Researcher: We have a nanobody against a YcfA family protein from Cyanophyceae, with both chains numbered sequentially.

Target: MSKLKKLIKQFLNRPPEVKFEDLRLLLEAFGFEEKRSKGSHHSFRDSQGRTVTVPKKGGQKVKGVYVQQIIDLLNLEEWSDEDTESEEETD

Starting design: QVQLQESGGGLVQAGGSLRVSCAASGRSVSDFNMAWFRQAPGKEREFLAAMNTKGRTYYGDSVRGRFTISRDYAKNSVDLQLDGLRPEDTAVYYCAALQGTIDKDNPDLYDYWGQGTQVTVSS

In silico complex, binder last:
Amino acid sequence: MSKLKKLIKQFLNRPPEVKFEDLRLLLEAFGFEEKRSKGSHHSFRDSQGRTVTVPKKGGQKVKGVYVQQIIDLLNLEEWSDEDTESEEETD
Amino acid sequence: QVQLQESGGGLVQAGGSLRVSCAASGRSVSDFNMAWFRQAPGKEREFLAAMNTKGRTYYGDSVRGRFTISRDYAKNSVDLQLDGLRPEDTAVYYCAALQGTIDKDNPDLYDYWGQGTQVTVSS
Repeated sequence: MSKLKKLIKQFLNRPPEVKFEDLRLLLEAFGFEEKRSKGSHHSFRDSQGRTVTVPKKGGQKVKGVYVQQIIDLLNLEEWSDEDTESEEETD
Repeated sequence: QVQLQESGGGLVQAGGSLRVSCAASGRSVSDFNMAWFRQAPGKEREFLAAMNTKGRTYYGDSVRGRFTISRDYAKNSVDLQLDGLRPEDTAVYYCAALQGTIDKDNPDLYDYWGQGTQVTVSS
């Protein structure tokens, strides 16, 4: 099982928290880049202009309320290996 | 580019109801995370509700159970039903749109804003 597939399954289990590093790796695999942080949040942006922010207050952890938002944003429930390098479908 | 215009504000007696609407033009409301905020004089903007592109809803603690967000594809709008209104709900109600994650504590993330609609609740 690929490292990306394991990360996606981890998020789909909807844990009460995840490691920030795991979130970063997942976002980077979906084409997001971390932007310079100027405040209380980590910020990521992709080429389509989508923005992900998570609070720094949790330290090395990100609370599960953000996990569901990431599942929805990245369309993880419908993800397959063919979708790894593609942008989310737009209609 | 999306343009947002709120409507439906007005004067209502305490205990009453109003429905505010945010009409979008240029793009579909389903392309964005859509949110409602309000701002009373001398206060910071307060998150009320949001709906993401999948239709999942989020509510601020102060309005949970009283306000209901919904989307109307025929009108290309996102509406907020305001029930059980109280004088402290008096504020300008703003619609906002964002591509990305919803963060109730960070209105600066929202790229598009309407002009606002005044809601005034008399005692």

How does it sit?

Modeller: Every structure and outcome here is computed, so real binding may differ. The binder's CDR3 runs along a target strand. Q99 and T101 pair their backbones with target T51, and Q99 rests against target R50. T101 also hydrogen-bonds to the target T53 backbone and touches target V52 and Q69. The I102 backbone bonds to that Q69, and L109 lies on target T53.

CDR2 meets a target helix. Binder N52, K54 and R56 surround target D72, with N52 forming a hydrogen bond and R56 a salt bridge. K54 also bonds to target N75, while R56 and Y58 lean on target Q68 and Q69 respectively.

Researcher: Does the T101N+I102Y+L109R mutant lose affinity?

Modeller: Yes, a large loss is predicted, so we keep the starting design as the parent sequence. The mutant has no reliable pose. More polar or bulkier side chains may disturb how CDR3 fits the target strand, but no single mutation can be blamed.

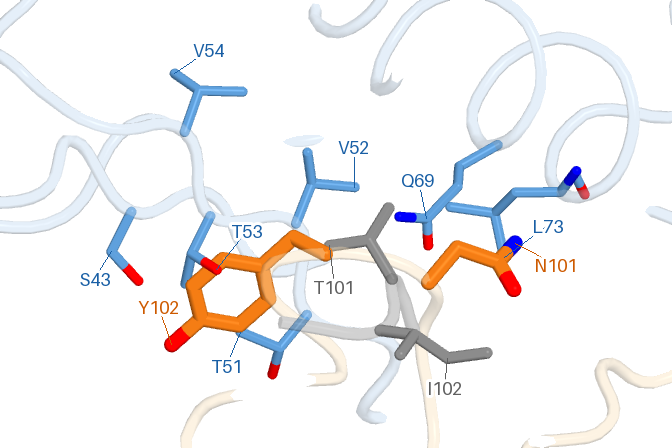
T101N and I102Y laid onto the parent pose near target T51, V52, T53 and Q69, with old side chains gray, new ones orange and target residues blue. These views use one predicted model apiece and draw its polar contacts as dashes; some don't hold up in repeat predictions, and the text doesn't count them.

Researcher: Would you expect L109H to help the binder engage?

Modeller: No, predicted engagement is about the same, and we keep leucine. Histidine lies against target T53 just as leucine does, so its polar ring appears tolerated without adding anything here.

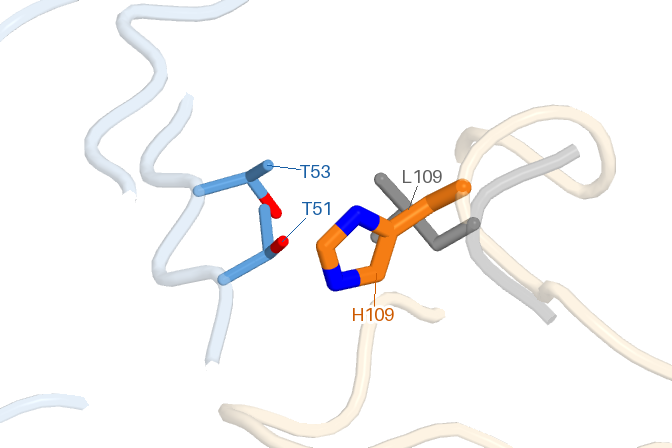
L109H beside target T51 and T53.

Researcher: Would N33S count as affinity-maturing?

Modeller: Yes, predicted affinity improves, and this becomes the parent sequence. Neither asparagine nor serine at this CDR1 position touches the target consistently, so the contacts don't explain the gain.

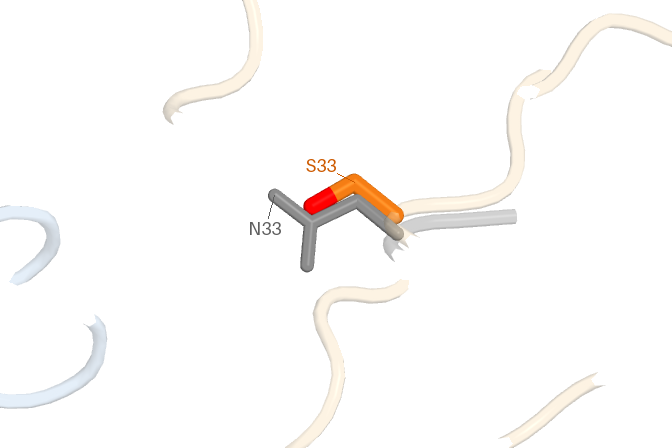
N33S, with no target residue near enough to draw.

Researcher: Does Q99H+N106Y+L109H weaken or strengthen the grip?

Modeller: It strengthens the modelled grip, and all three carry forward. H99 keeps glutamine's contacts. Y106 reaches target K38 and H41, where asparagine had no lasting contact. H109 now touches target T51 as well as T53, and hydrogen-bonds to the latter.

Elsewhere, binder L98 meets target T51 and binder D111 forms a salt bridge with target R45, though binder D103 loses a bond to target T53. The broader footprint plausibly helps, but the credit belongs to the set.

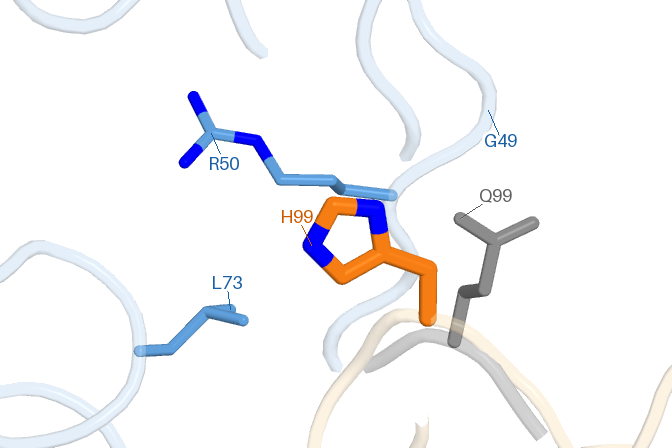
Q99H near target G49, R50 and L73.

Researcher: Does N52L+R56D+I102F cost us any binding?

Modeller: Yes, predicted binding falls steeply, with no dependable pose, so we discard it. Leucine cannot make asparagine's hydrogen bond to target D72, and aspartate puts a like charge where arginine formed a salt bridge. Either could hurt, as could the larger ring at binder 102.

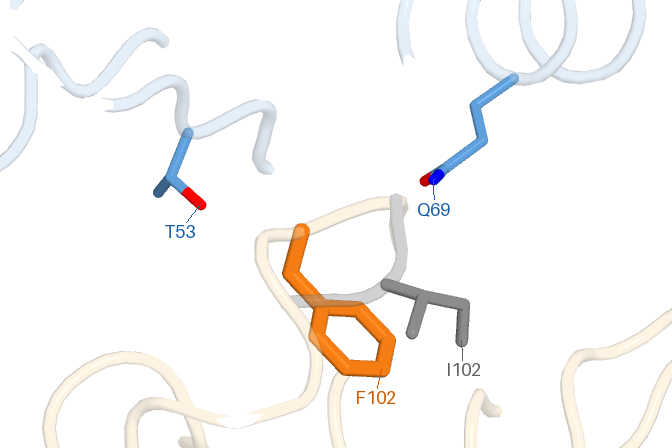
I102F near target T53 and Q69.

Researcher: Does T101I+I102H+D111Q lose affinity?

Modeller: Yes, heavily in the prediction, and the parent stays. I101 keeps the strand pairing and additionally reaches target I70 and L73. However, H102 loses the backbone bond to target Q69, Q111 loses the salt bridge to target R45, and binder H109 no longer bonds to target T53. The extra hydrophobic contact apparently cannot make up for these losses.

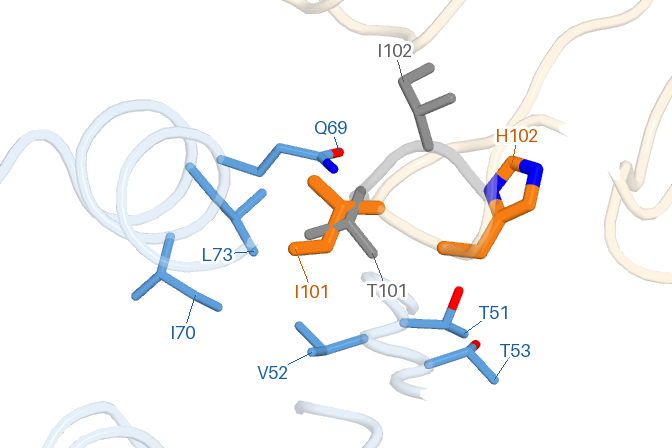
T101I and I102H near target V52, T53, Q69, I70 and L73.

Researcher: Would you expect H99Q+Y106D+H109L to help?

Modeller: No, it should hinder engagement, so it is set aside. Q99 preserves the backbone pairing, but D106 gives up tyrosine's contacts with target K38 and H41, and L109 only rests on target T53. The salt bridge to target R45 also goes. Binder D103 gains a bond to target H41, seemingly too little to compensate.

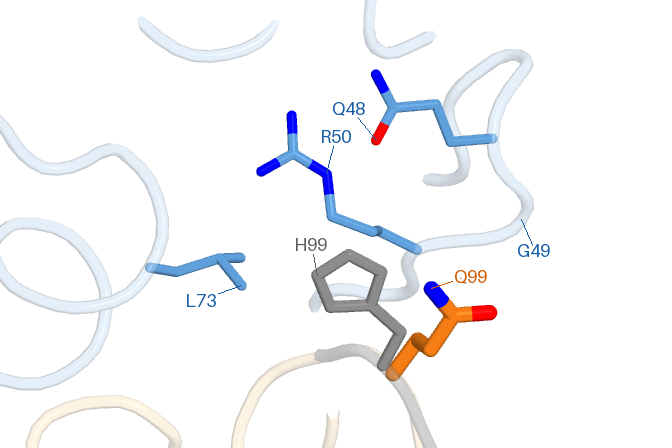
H99Q near target Q48, G49, R50 and L73.

Researcher: Is R56N+G100M+T101V affinity-maturing?

Modeller: No, it sharply erodes predicted affinity and is dropped. No pose is convincing. Asparagine removes the charge paired with target D72, and valine removes threonine's hydroxyl. Methionine adds bulk where glycine just grazes target T51 and L73, which may crowd the loop.

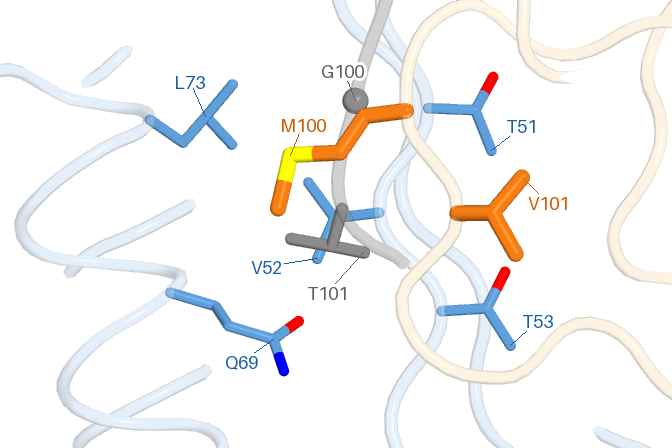
G100M and T101V near target T51, V52, Q69 and L73.

Researcher: Does T53P+Y58V+L98I weaken or strengthen the grip?

Modeller: It is predicted to strengthen it, giving a new parent sequence. Binder position 53 has no steady target contact as threonine or proline. V58 mostly withdraws from target Q69, and I98 takes over leucine's contact with target T51. Binder T101 gains contact with target L73 but loses its bond to the target T53 backbone, while binder D103 bonds to that T53 again. Proline might stiffen CDR2, but the contacts offer no clear cause.

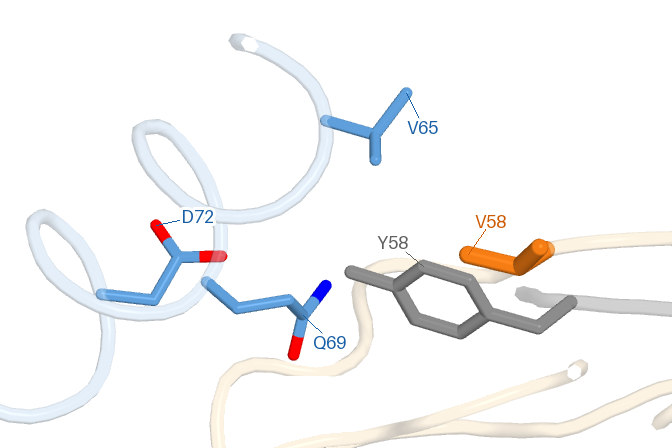
Y58V near target V65, Q69 and D72.

Researcher: Does I98N+H99E+T101L cost us anything?

Modeller: Yes, much of the predicted binding goes, along with any reliable pose, so we keep the parent. There, I98 lies on target T51, H99 also bonds to the target Q48 backbone, and T101 nestles against target V52, Q69 and L73. Changing the polarity, charge and size of this stretch together probably spoils its fit.

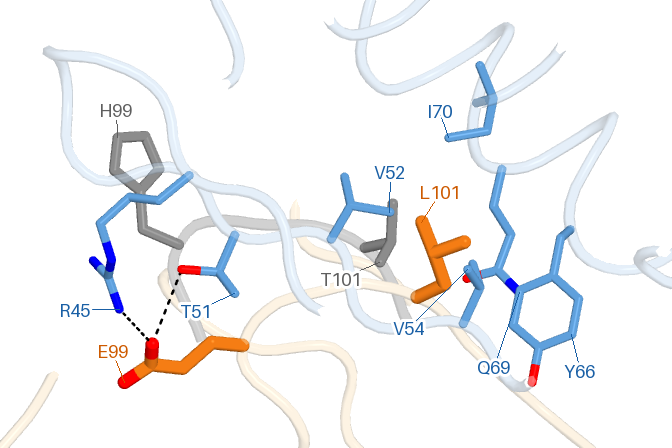
H99E and T101L near target R45, T51, V52 and Q69.

Researcher: Does N52Q+I98T+H99N lose affinity?

Modeller: Yes, the computed loss is large, and we pass over it. The longer Q52 bonds to target Q69 instead of D72. T98 scarcely reaches target T51, and N99 keeps the backbone pairing but loses target Q48. Similar chemistry with a different reach seems insufficient somewhere in this set.

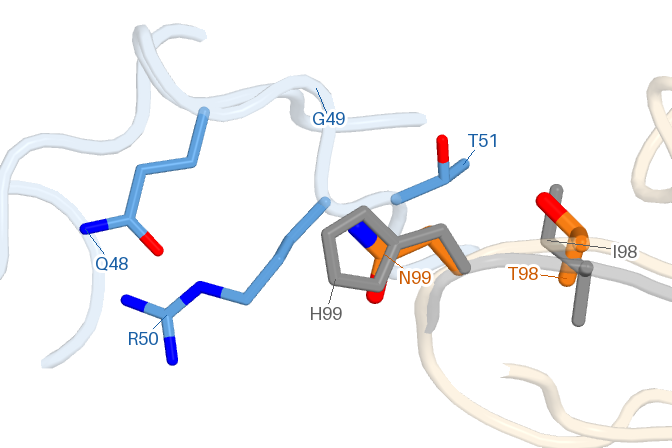
I98T and H99N near target Q48, R50 and T51.

Researcher: Would you expect Y106D alone to help?

Modeller: No, it should hinder binding, so tyrosine stays. In this parent, the ring spans target H41 and T53. Aspartate touches only H41, and binder H109 slips off target T51. Although binder D103 gains a bond to target H41, a broad aromatic side chain appears to cover this patch better than a short acid.

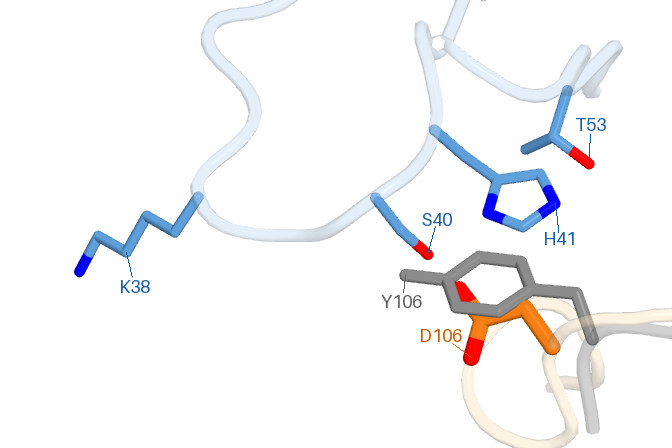
Y106D near target K38, S40, H41 and T53.

Researcher: Would G100A+D103S+D111L mature affinity?

Modeller: No, predicted affinity drops a long way, and none is kept. There is no trustworthy pose to inspect. The mutant removes two acids, one bonded to target T53 and one paired with target R45, and adds a methyl group where glycine may be needed for room or flexibility.

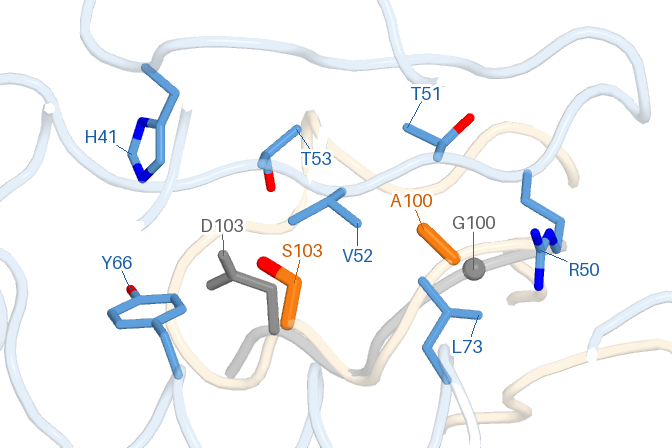
G100A and D103S laid onto the parent pose near target H41, T51, T53 and L73.

Researcher: Does N52E+H99Q+T101S weaken or strengthen the grip?

Modeller: It greatly weakens the modelled grip, leaving the pose uncertain and the parent unchanged. Glutamate could repel target D72, and serine lacks the methyl group that probably helps threonine pack. Glutamine at binder 99 supports strand pairing in earlier designs, so it is a less obvious suspect.

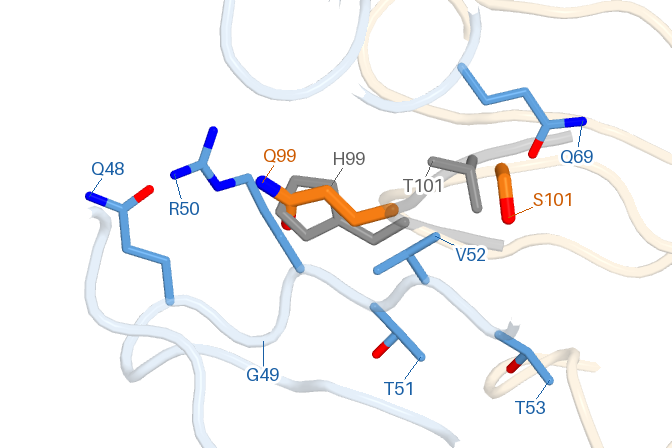
H99Q and T101S near target Q48, R50, T51 and V52.

Researcher: Does N52D+I102L+D103Y cost us binding?

Modeller: Yes, a great deal by prediction, so it is discarded. No pose is well supported. Again an acid replaces a partner of target D72. Leucine changes the branching beside target Q69, and tyrosine replaces the small acid bonded to target T53. Their effects cannot be separated.

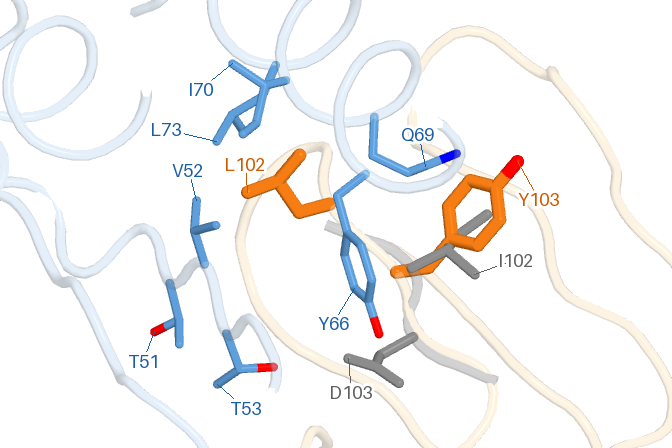
I102L and D103Y laid onto the parent pose near target T53, Y66 and Q69.

Researcher: Does D105Y lose affinity?

Modeller: Yes, the predicted loss is large, and aspartate stays. D105 only brushes target Y66, and tyrosine only brushes that residue and target H41. Binder Y106 gains a bond to H41 but leaves target T53, and binder H109 leaves target T51. These shifts hardly explain so large a drop, though aspartate may help shape the loop.

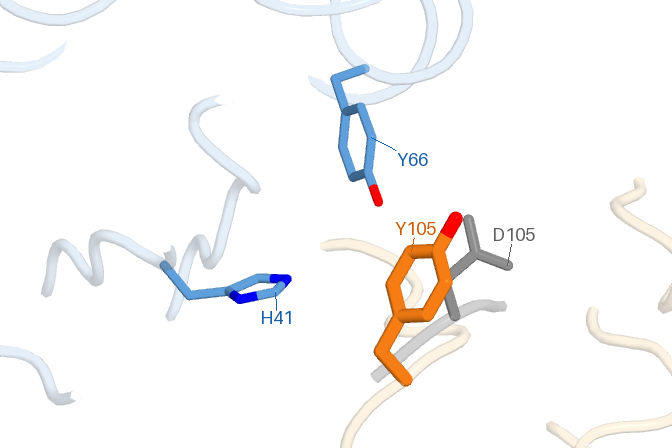
D105Y near target H41 and Y66.

Researcher: Would you expect the reversal V58Y to help?

Modeller: No, predicted engagement is essentially unaffected, and valine stays. Tyrosine rests on target V65 and Q69, while binder T101 and I102 lose packing against target L73 and Q69 respectively. This suggests the earlier gain owes more to T53P, L98I or both than to Y58V.

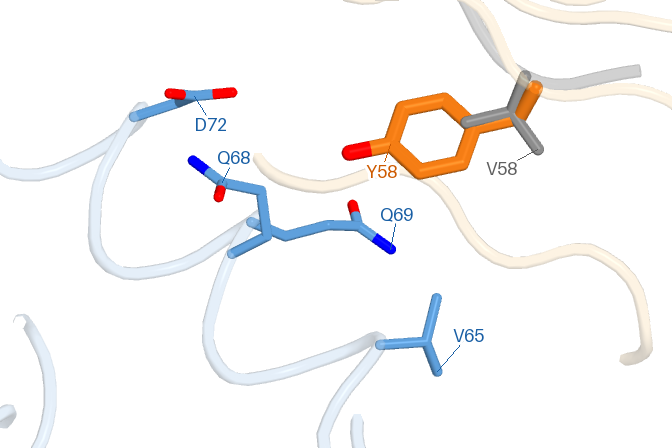
V58Y near target V65, Q68, Q69 and D72.

Researcher: Is H99Q+G100M+H109L affinity-maturing?

Modeller: No, it severely erodes predicted affinity, with no credible pose, and is not kept. Q99 and L109 both appear in designs that dock, so suspicion falls on methionine crowding the strand pairing, though that mutation is not isolated.

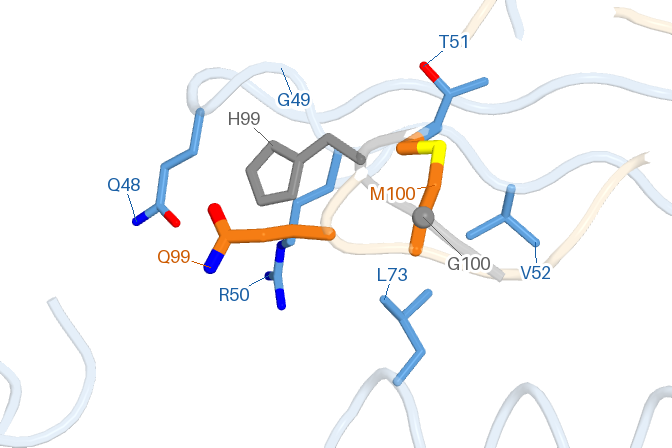
H99Q and G100M near target R50, T51, V52 and L73.

Researcher: Does H109N weaken or strengthen the grip?

Modeller: It weakens the predicted grip, so histidine stays. Histidine covers target T51 and T53 and bonds to the latter, whereas asparagine hardly reaches T53. Binder Y106 also leaves that residue and bonds to target S40. Since leucine matches histidine in the starting design, size may matter here more than polarity.

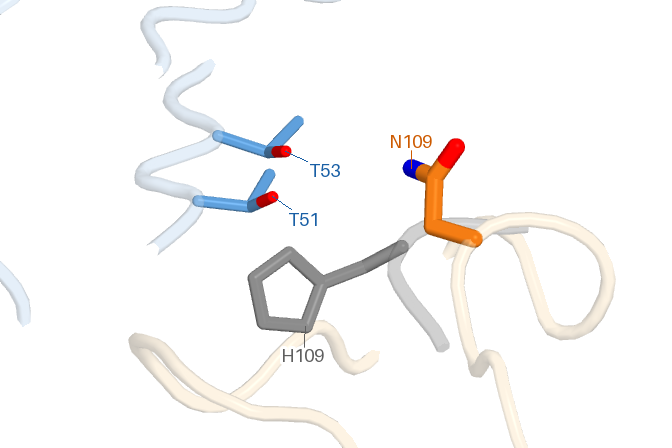
H109N beside target T51 and T53.

Researcher: Which design comes out best?

Modeller: The one carrying N33S+T53P+Y58V+L98I+Q99H+N106Y+L109H. Its predicted binding is far better than the starting design's, with moderate confidence in the interface.

Final design: QVQLQESGGGLVQAGGSLRVSCAASGRSVSDFSMAWFRQAPGKEREFLAAMNPKGRTVYGDSVRGRFTISRDYAKNSVDLQLDGLRPEDTAVYYCAAIHGTIDKDYPDHYDYWGQGTQVTVSS

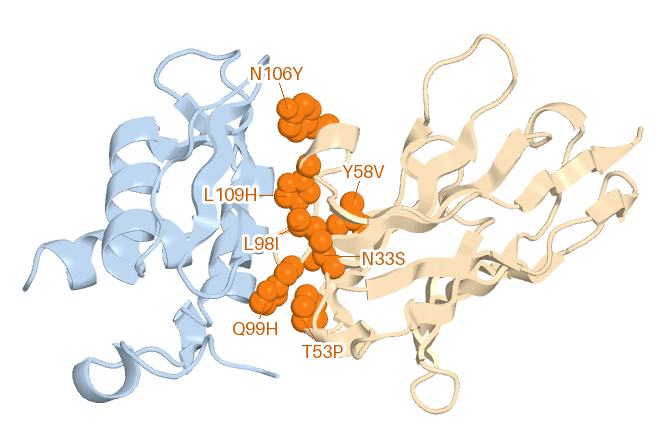
The whole final complex, with the target pale blue, the binder pale orange and side chains that differ from the start as orange spheres.

Researcher: What does this target want from a binder?

Modeller: The predictions favor a CDR3 paired with the target strand at T51 through the backbones of binder H99 and T101, with glycine between them and a compact threonine against target V52, Q69 and L73. Binder I102 adds a backbone bond to target Q69. Around that core, they favor hydrophobic I98 on target T51, aromatic Y106 across target H41 and T53, and a side chain with histidine's reach at 109. Binder D103 bonds to target T53, and acidic D111 complements target R45.

On the helix, they favor hydrogen-bond donors and positive charge around target D72, supplied by binder N52, K54 and R56. Binder 58 accepts valine or tyrosine, and serine is preferred to asparagine at 33.

The clearest things to avoid are D105Y, Y106D and H109N, each predicted to hurt on its own. Acids facing target D72 and substitutions at binder 100 to 103 also look unfavorable, though that evidence comes only from combined mutations.